Biochemist: The target is a putative pre-16S rRNA nuclease from Pacificimonas, possibly just one domain of it.

Target sequence: MTPEQFRARLPDRGILCGLDFGTKRIGMAFSDSDWQFAGPDSVLKRTKQTADFAVLSERLVMRQAKGIVLGMPLNMDGSGGPAAQRVRAFGRALEAAFPLPVMLWDERLTSEAAQEAMAEAGVPRARWPEKIDAHAAALILRGAMEALTRSPPMV

Starting minibinder: SLAELQEMLEMARMMARIILAIARMAAEDDDEDDDEDNRRIRRIFSRMFRQLGRRIRRALRRERRQ

Structural biologist: Every structure here is computed, and each edit's effect is inferred from a prediction model's score for the interface, not measured.

Biochemist: What does M15F/D34A do to the binder?

Structural biologist: Predicted affinity holds steady. Position 15, in the first helix, only grazes target Val61, and loop position 34 only grazes target Lys48, before and after. The starting design remains the incumbent.

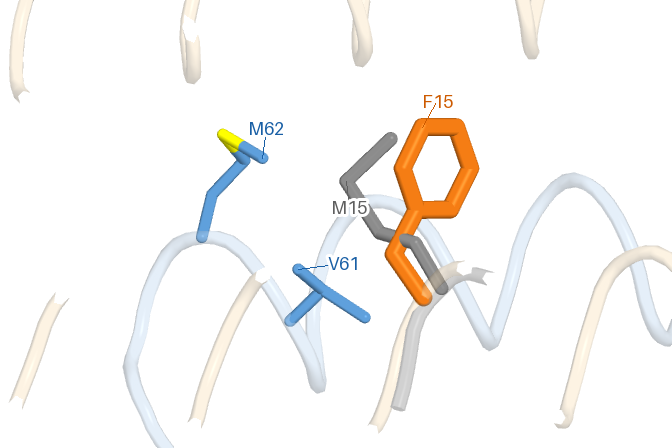
M15F near target Val61 and Met62, with the old side chain gray, the new one orange and target residues blue. Each close-up shows one of several predicted models, with close polar atoms joined by dashes; the discussion ignores those that don't recur across predictions.

Biochemist: And I41V/Q51K, in the second helix?

Structural biologist: It ties by the score and isn't kept. The shorter Val41 loses target Thr50 but retains Ala51 and Ala54, while Lys51 adds a salt bridge to target Glu58. The effects may cancel, or both may be small.

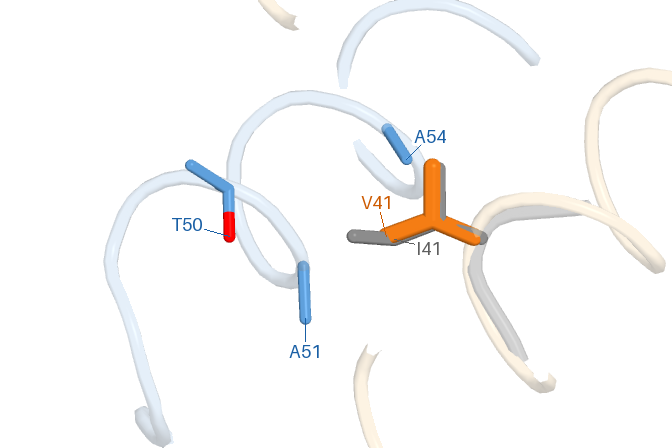
I41V beside target Thr50, Ala51 and Ala54.

Biochemist: How about M11L/M14Q?

Structural biologist: Predicted affinity falls. Leu11 gives up target Val61 and Met62, keeping Gln64, and polar Gln14 gives up target Leu60, Val61 and Leu100, keeping Pro99. Uncovering that hydrophobic patch is a plausible cost.

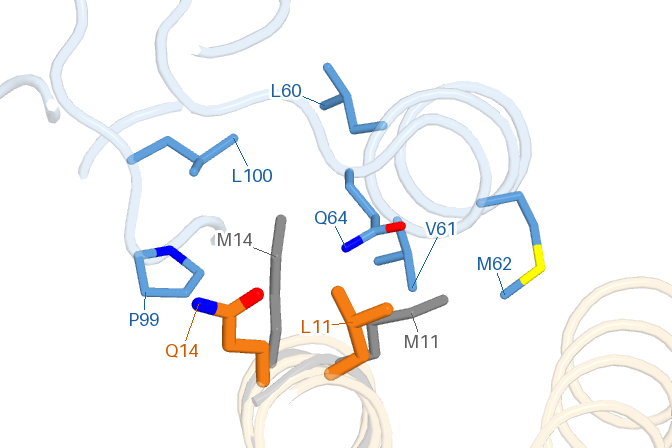
M11L/M14Q with target Leu60, Val61, Met62, Gln64, Pro99 and Leu100.

Biochemist: What happens with I41V/M48T?

Structural biologist: The model sees no real difference, so the incumbent stays. Val41 again loses target Thr50. Thr48 trades target Ser57 and Val61 for Met62 while still touching Glu58, so a smaller side chain seems tolerable there.

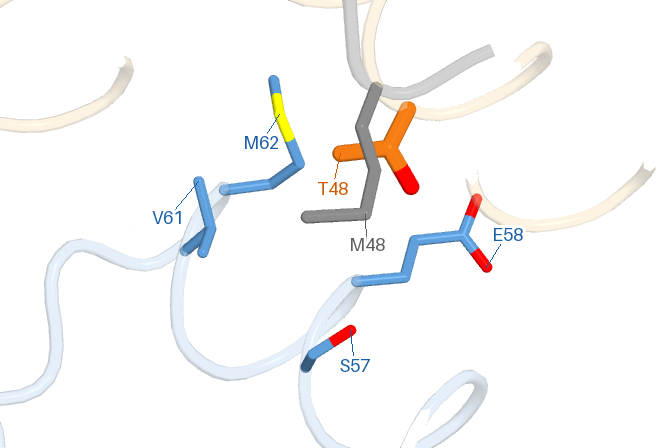
M48T facing target Ser57, Glu58, Val61 and Met62.

Biochemist: And E7G/D37N?

Structural biologist: This mutant is superior by the score and becomes the incumbent. Glu7 hardly reached target Gln64, whereas Gly7 hydrogen-bonds to it through the backbone. Asn37, in the second helix, stays against target Lys48 and adds a hydrogen bond to Thr50. Binder Asp34 also gains a salt bridge to that lysine. The added polar contacts probably help, though neither edit is isolated.

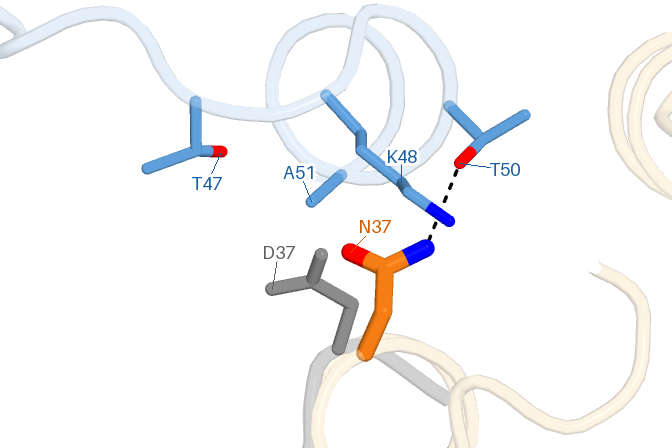
D37N among target Thr47, Lys48, Thr50 and Ala51.

Biochemist: From there, what about G7E/M11A?

Structural biologist: Predicted affinity is essentially unchanged, and we keep the incumbent. The restored Glu7 makes the same backbone bond to target Gln64, so that bond doesn't require glycine. Ala11 loses methionine's contacts with target Met62 and Gln64 and just brushes Val61, which suggests Met11 is dispensable here.

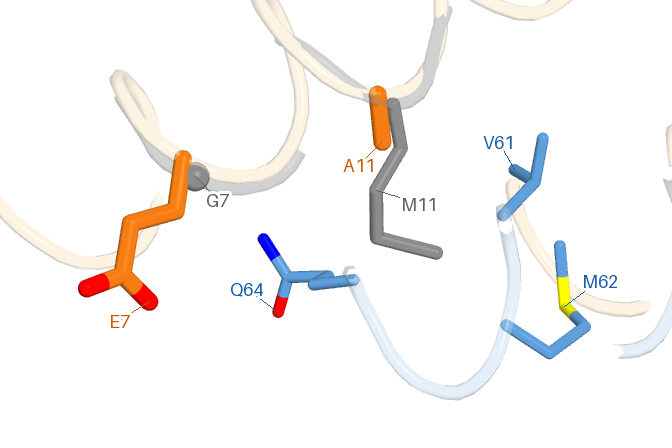
G7E/M11A near target Val61, Met62 and Gln64.

Biochemist: How does I22E/Q51E fare?

Structural biologist: It is far less likely to bind, by the model, which cannot place it reliably. Ile22 lay against target Thr50, Phe53 and Ala54, and Gln51 against target Met62. Burying a carboxylate at 22 would be costly, and Glu51 might repel target Glu58, but both are inferences.

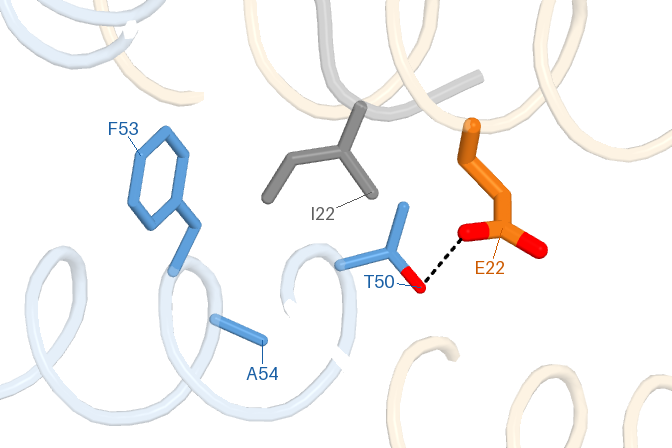
I22E with target Thr50, Phe53 and Ala54.

Biochemist: And I41E/L52M?

Structural biologist: Predicted affinity falls sharply. Glu41 hydrogen-bonds to target Thr50 and the Ala51 backbone but loses Ala54, and binder Asp34 loosens against target Lys48. Position 52 is marginal with either side chain. The new bonds probably can't repay the cost of stripping water from a charge.

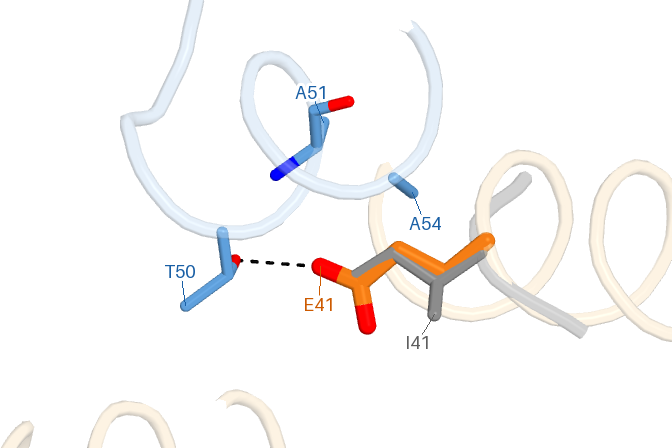
I41E beside target Thr50, Ala51 and Ala54.

Biochemist: What comes of M14N/A26T?

Structural biologist: The score is level, so neither edit is adopted. Asn14 keeps only target Pro99, and position 26 still just skims target Thr50. Gln14 shed the same contacts, so that loss alone doesn't explain the earlier decline.

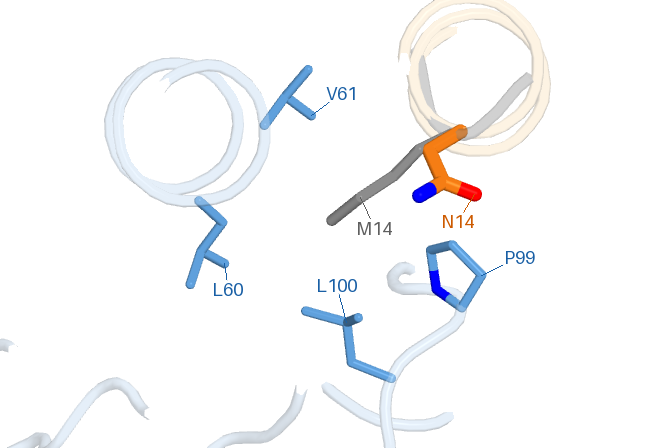
M14N near target Leu60, Val61, Pro99 and Leu100.

Biochemist: And I18D/A21I, in the first helix?

Structural biologist: It is greatly inferior by the score, with no dependable binding arrangement. Ile18 sat against target Ser57, Phe98 and Pro99, and Ala21 against target Ala97. Aspartate would bring charge into a largely nonpolar site, and isoleucine may crowd alanine's space. Either could be responsible.

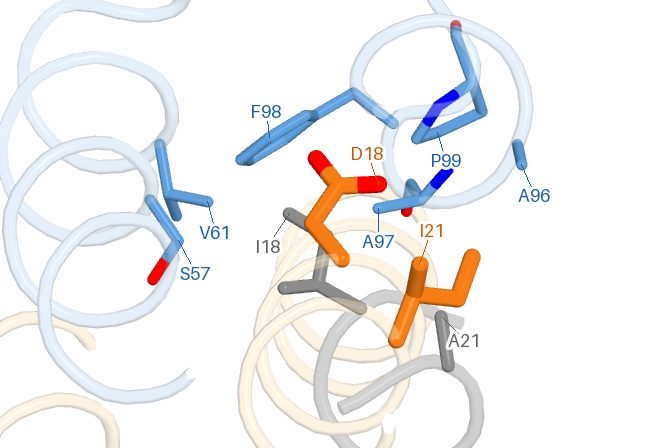
I18D/A21I laid onto the earlier design's pose, near target Ser57, Ala97, Phe98 and Pro99.

Biochemist: What about M11H/I18Y?

Structural biologist: Predicted affinity drops steeply. His11 loses target Met62. Tyr18 keeps isoleucine's partners and reaches target Leu60 and Val61 too, while binder Met14 loses both of those and Leu100. The bulky ring may disturb the fit despite touching more.

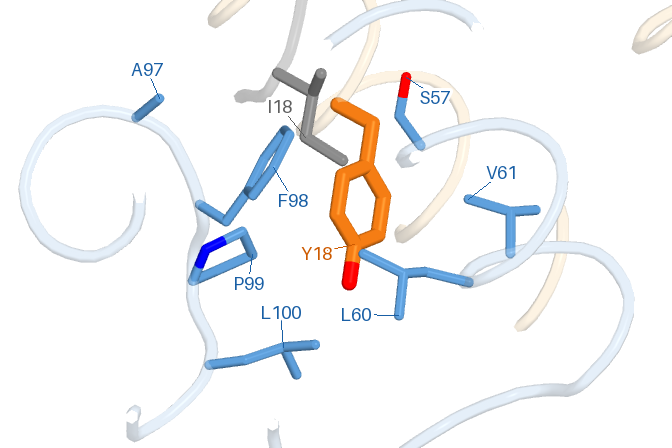
I18Y among target Ser57, Leu60, Val61, Phe98 and Pro99.

Biochemist: And R40E/F45L?

Structural biologist: By the model, binding becomes much less likely. Glu40 lacks arginine's hydrogen bond to target Thr47, and Leu45 lacks phenylalanine's contact with target Ala54. Binder Ile18 and Ile22 also lose target Pro99 and Thr50, respectively, so the ring may help position the first helix.

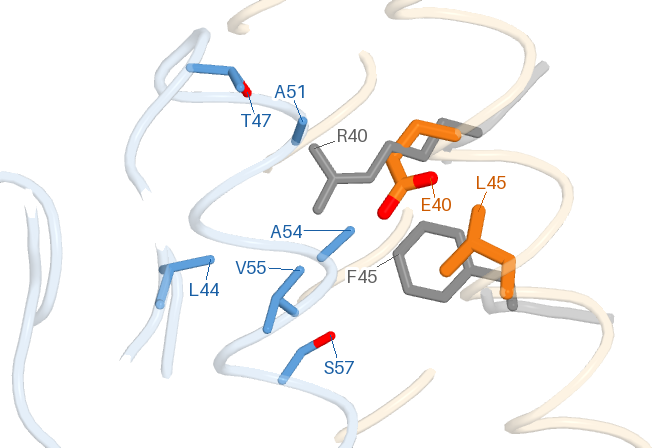
R40E/F45L with target Thr47, Ala51 and Ala54.

Biochemist: How does N37F/Q51M turn out?

Structural biologist: Far inferior by the score, and its placement is uncertain. Phenylalanine can't reproduce Asn37's hydrogen bond to target Thr50 and may be too large beside Lys48. Methionine looks a milder replacement for Gln51 against target Met62, but can't be cleared.

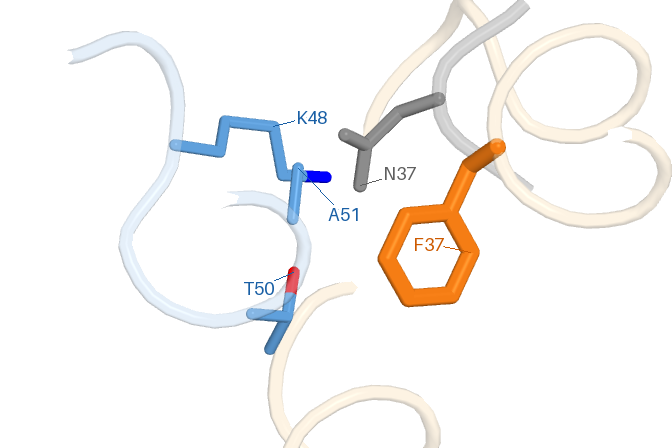
N37F near target Lys48, Thr50 and Ala51.

Biochemist: And I44H/M48K?

Structural biologist: Predicted affinity plunges, and no convincing complex emerges. Ile44 covered target Ala54, Val55 and Glu58, and Met48 covered target Ser57, Glu58 and Val61. A polar ring and a charge probably suit that partly hydrophobic helix face poorly, despite the nearby glutamate.

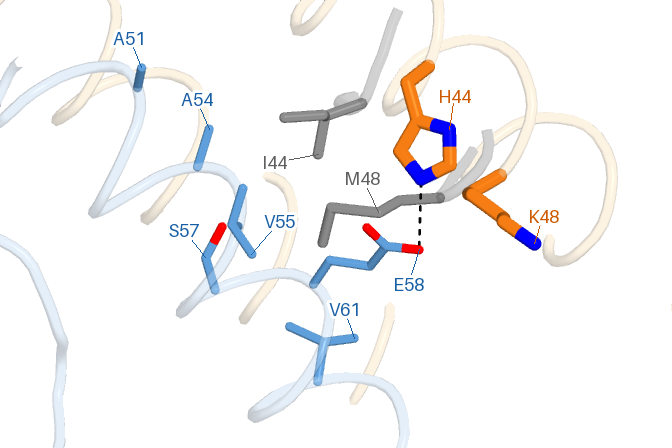
I44H/M48K facing target Ala54, Val55, Ser57, Glu58 and Val61.

Biochemist: What does I41L/R55M do?

Structural biologist: It is less likely to bind, by the model. Leu41 keeps target Thr50 and Ala51 but misses Ala54, and binder Ile44 slips off target Val55. Met55 can't replace arginine's hydrogen bond to the target Met62 backbone. Altered shape and the lost bond may both contribute.

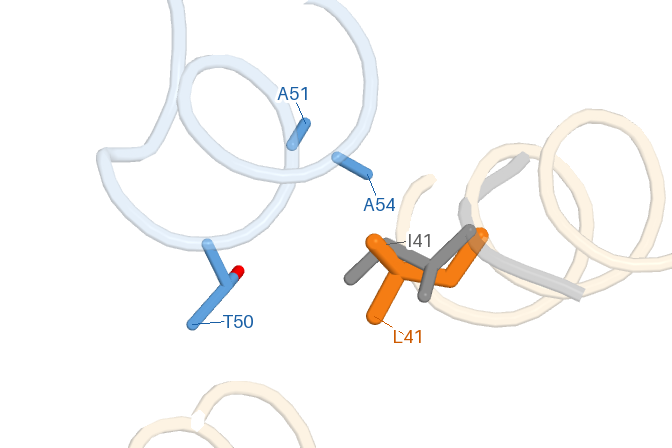
I41L beside target Thr50, Ala51 and Ala54.

Biochemist: And G7S/F45I?

Structural biologist: By the score, it is inferior. Ser7 still hydrogen-bonds to target Gln64, but Ile45 leaves target Ala54, and binder Ile22 again loses target Thr50. The resemblance to Leu45 points toward the missing ring, without isolating it.

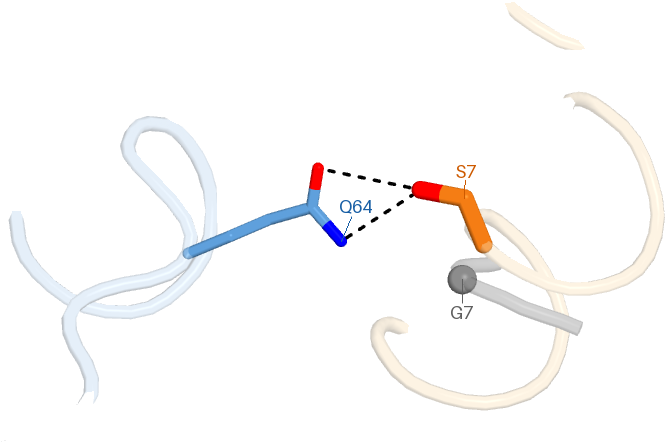
G7S next to target Gln64.

Biochemist: What about M8E/M15F?

Structural biologist: Predicted affinity rises, giving a new incumbent. Met8 had no lasting target contact, whereas Glu8 hydrogen-bonds to target Gln64. Phe15 loses the contact Met15 had by now with target Val61. Binder Asp31 engages target Lys48, although some first-helix contacts recede. Glu8 is a plausible contributor, but both edits go forward with the credit unresolved.

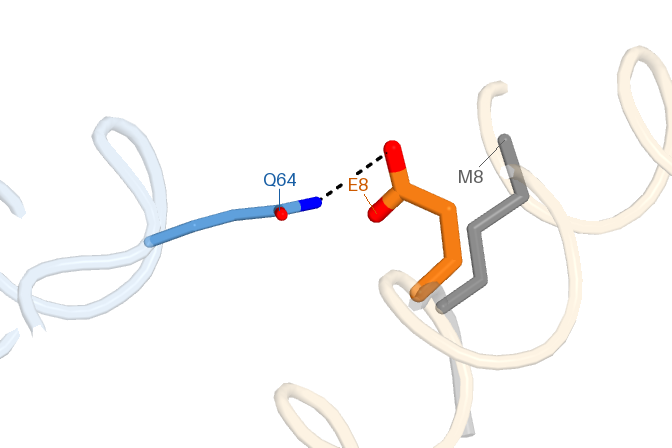
M8E next to target Gln64.

Biochemist: On that background, M14I/R17Q?

Structural biologist: The model rates binding about equally likely, so the incumbent stands. Ile14 loses target Val61 and Leu100 but keeps Pro99, which Gln17 touches just as arginine did. Position 14 again looks accommodating.

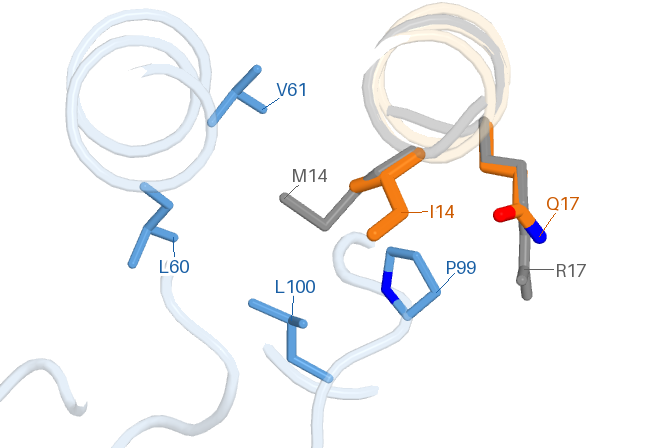
M14I/R17Q near target Leu60, Val61, Pro99 and Leu100.

Biochemist: And M25Y/D29M?

Structural biologist: Predicted affinity falls. Tyr25 retains target Gln49 and Thr50 but loses Phe53. In the loop, Met29 forfeits aspartate's salt bridge to target Lys48, and binder Asp31 loses its backbone bond there. Either the nonpolar or the charged loss could matter.

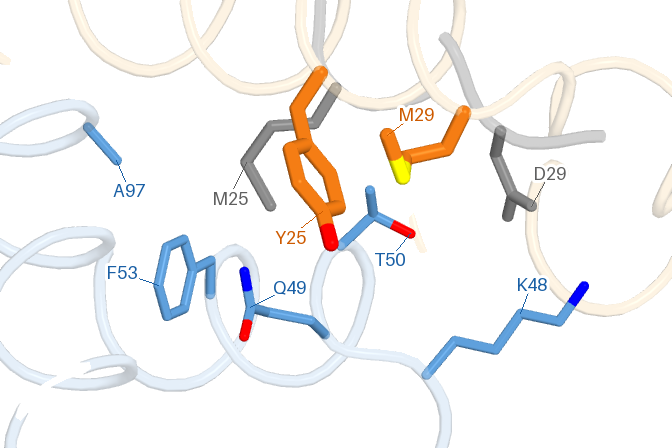
M25Y/D29M with target Lys48, Gln49, Thr50 and Phe53.

Biochemist: Which design comes out best overall?

Structural biologist: The one carrying E7G/M8E/M15F/D37N. Its predicted affinity is far above the starting design's, and its interface is modelled with confidence.

Final sequence: SLAELQGELEMARMFARIILAIARMAAEDDDEDDDENNRRIRRIFSRMFRQLGRRIRRALRRERRQ

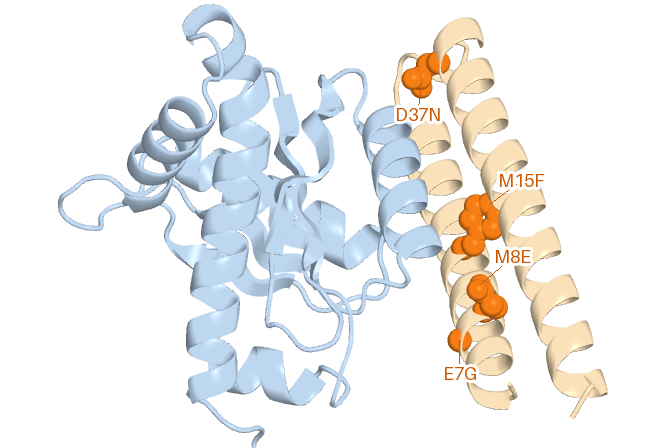
The final complex, with the target pale blue, the binder pale orange and side chains that differ from the start as orange spheres.

Biochemist: So what does this target want from a binder?

Structural biologist: The predictions favor a well-fitted nonpolar center with polar contacts around it. Binder Ile18, Ala21, Ile22 and Met25 cover target Thr50, Phe53, Ser57, Ala97 and Phe98. Binder Ile41, Ile44, Phe45 and Met48 follow the target helix from Thr50 to Met62, with an aromatic ring apparently preferred at 45.

At the edges, they favor loop aspartates at 29, 31 and 34 around target Lys48, and hydrogen-bonding side chains: Asn37 for target Thr50, Arg40 for target Thr47, Glu8 for target Gln64 and Arg55 for the target Met62 backbone. Binder positions 11, 14 and 17 allow some latitude, as do valine at 41 and threonine at 48.

Since the edits came in pairs, individual blame is tentative. Still, the predictions argue against charges at 18, 22, 41 or 48, bulky rings at 18 or 37, and removing the polar side chains that anchor the edges.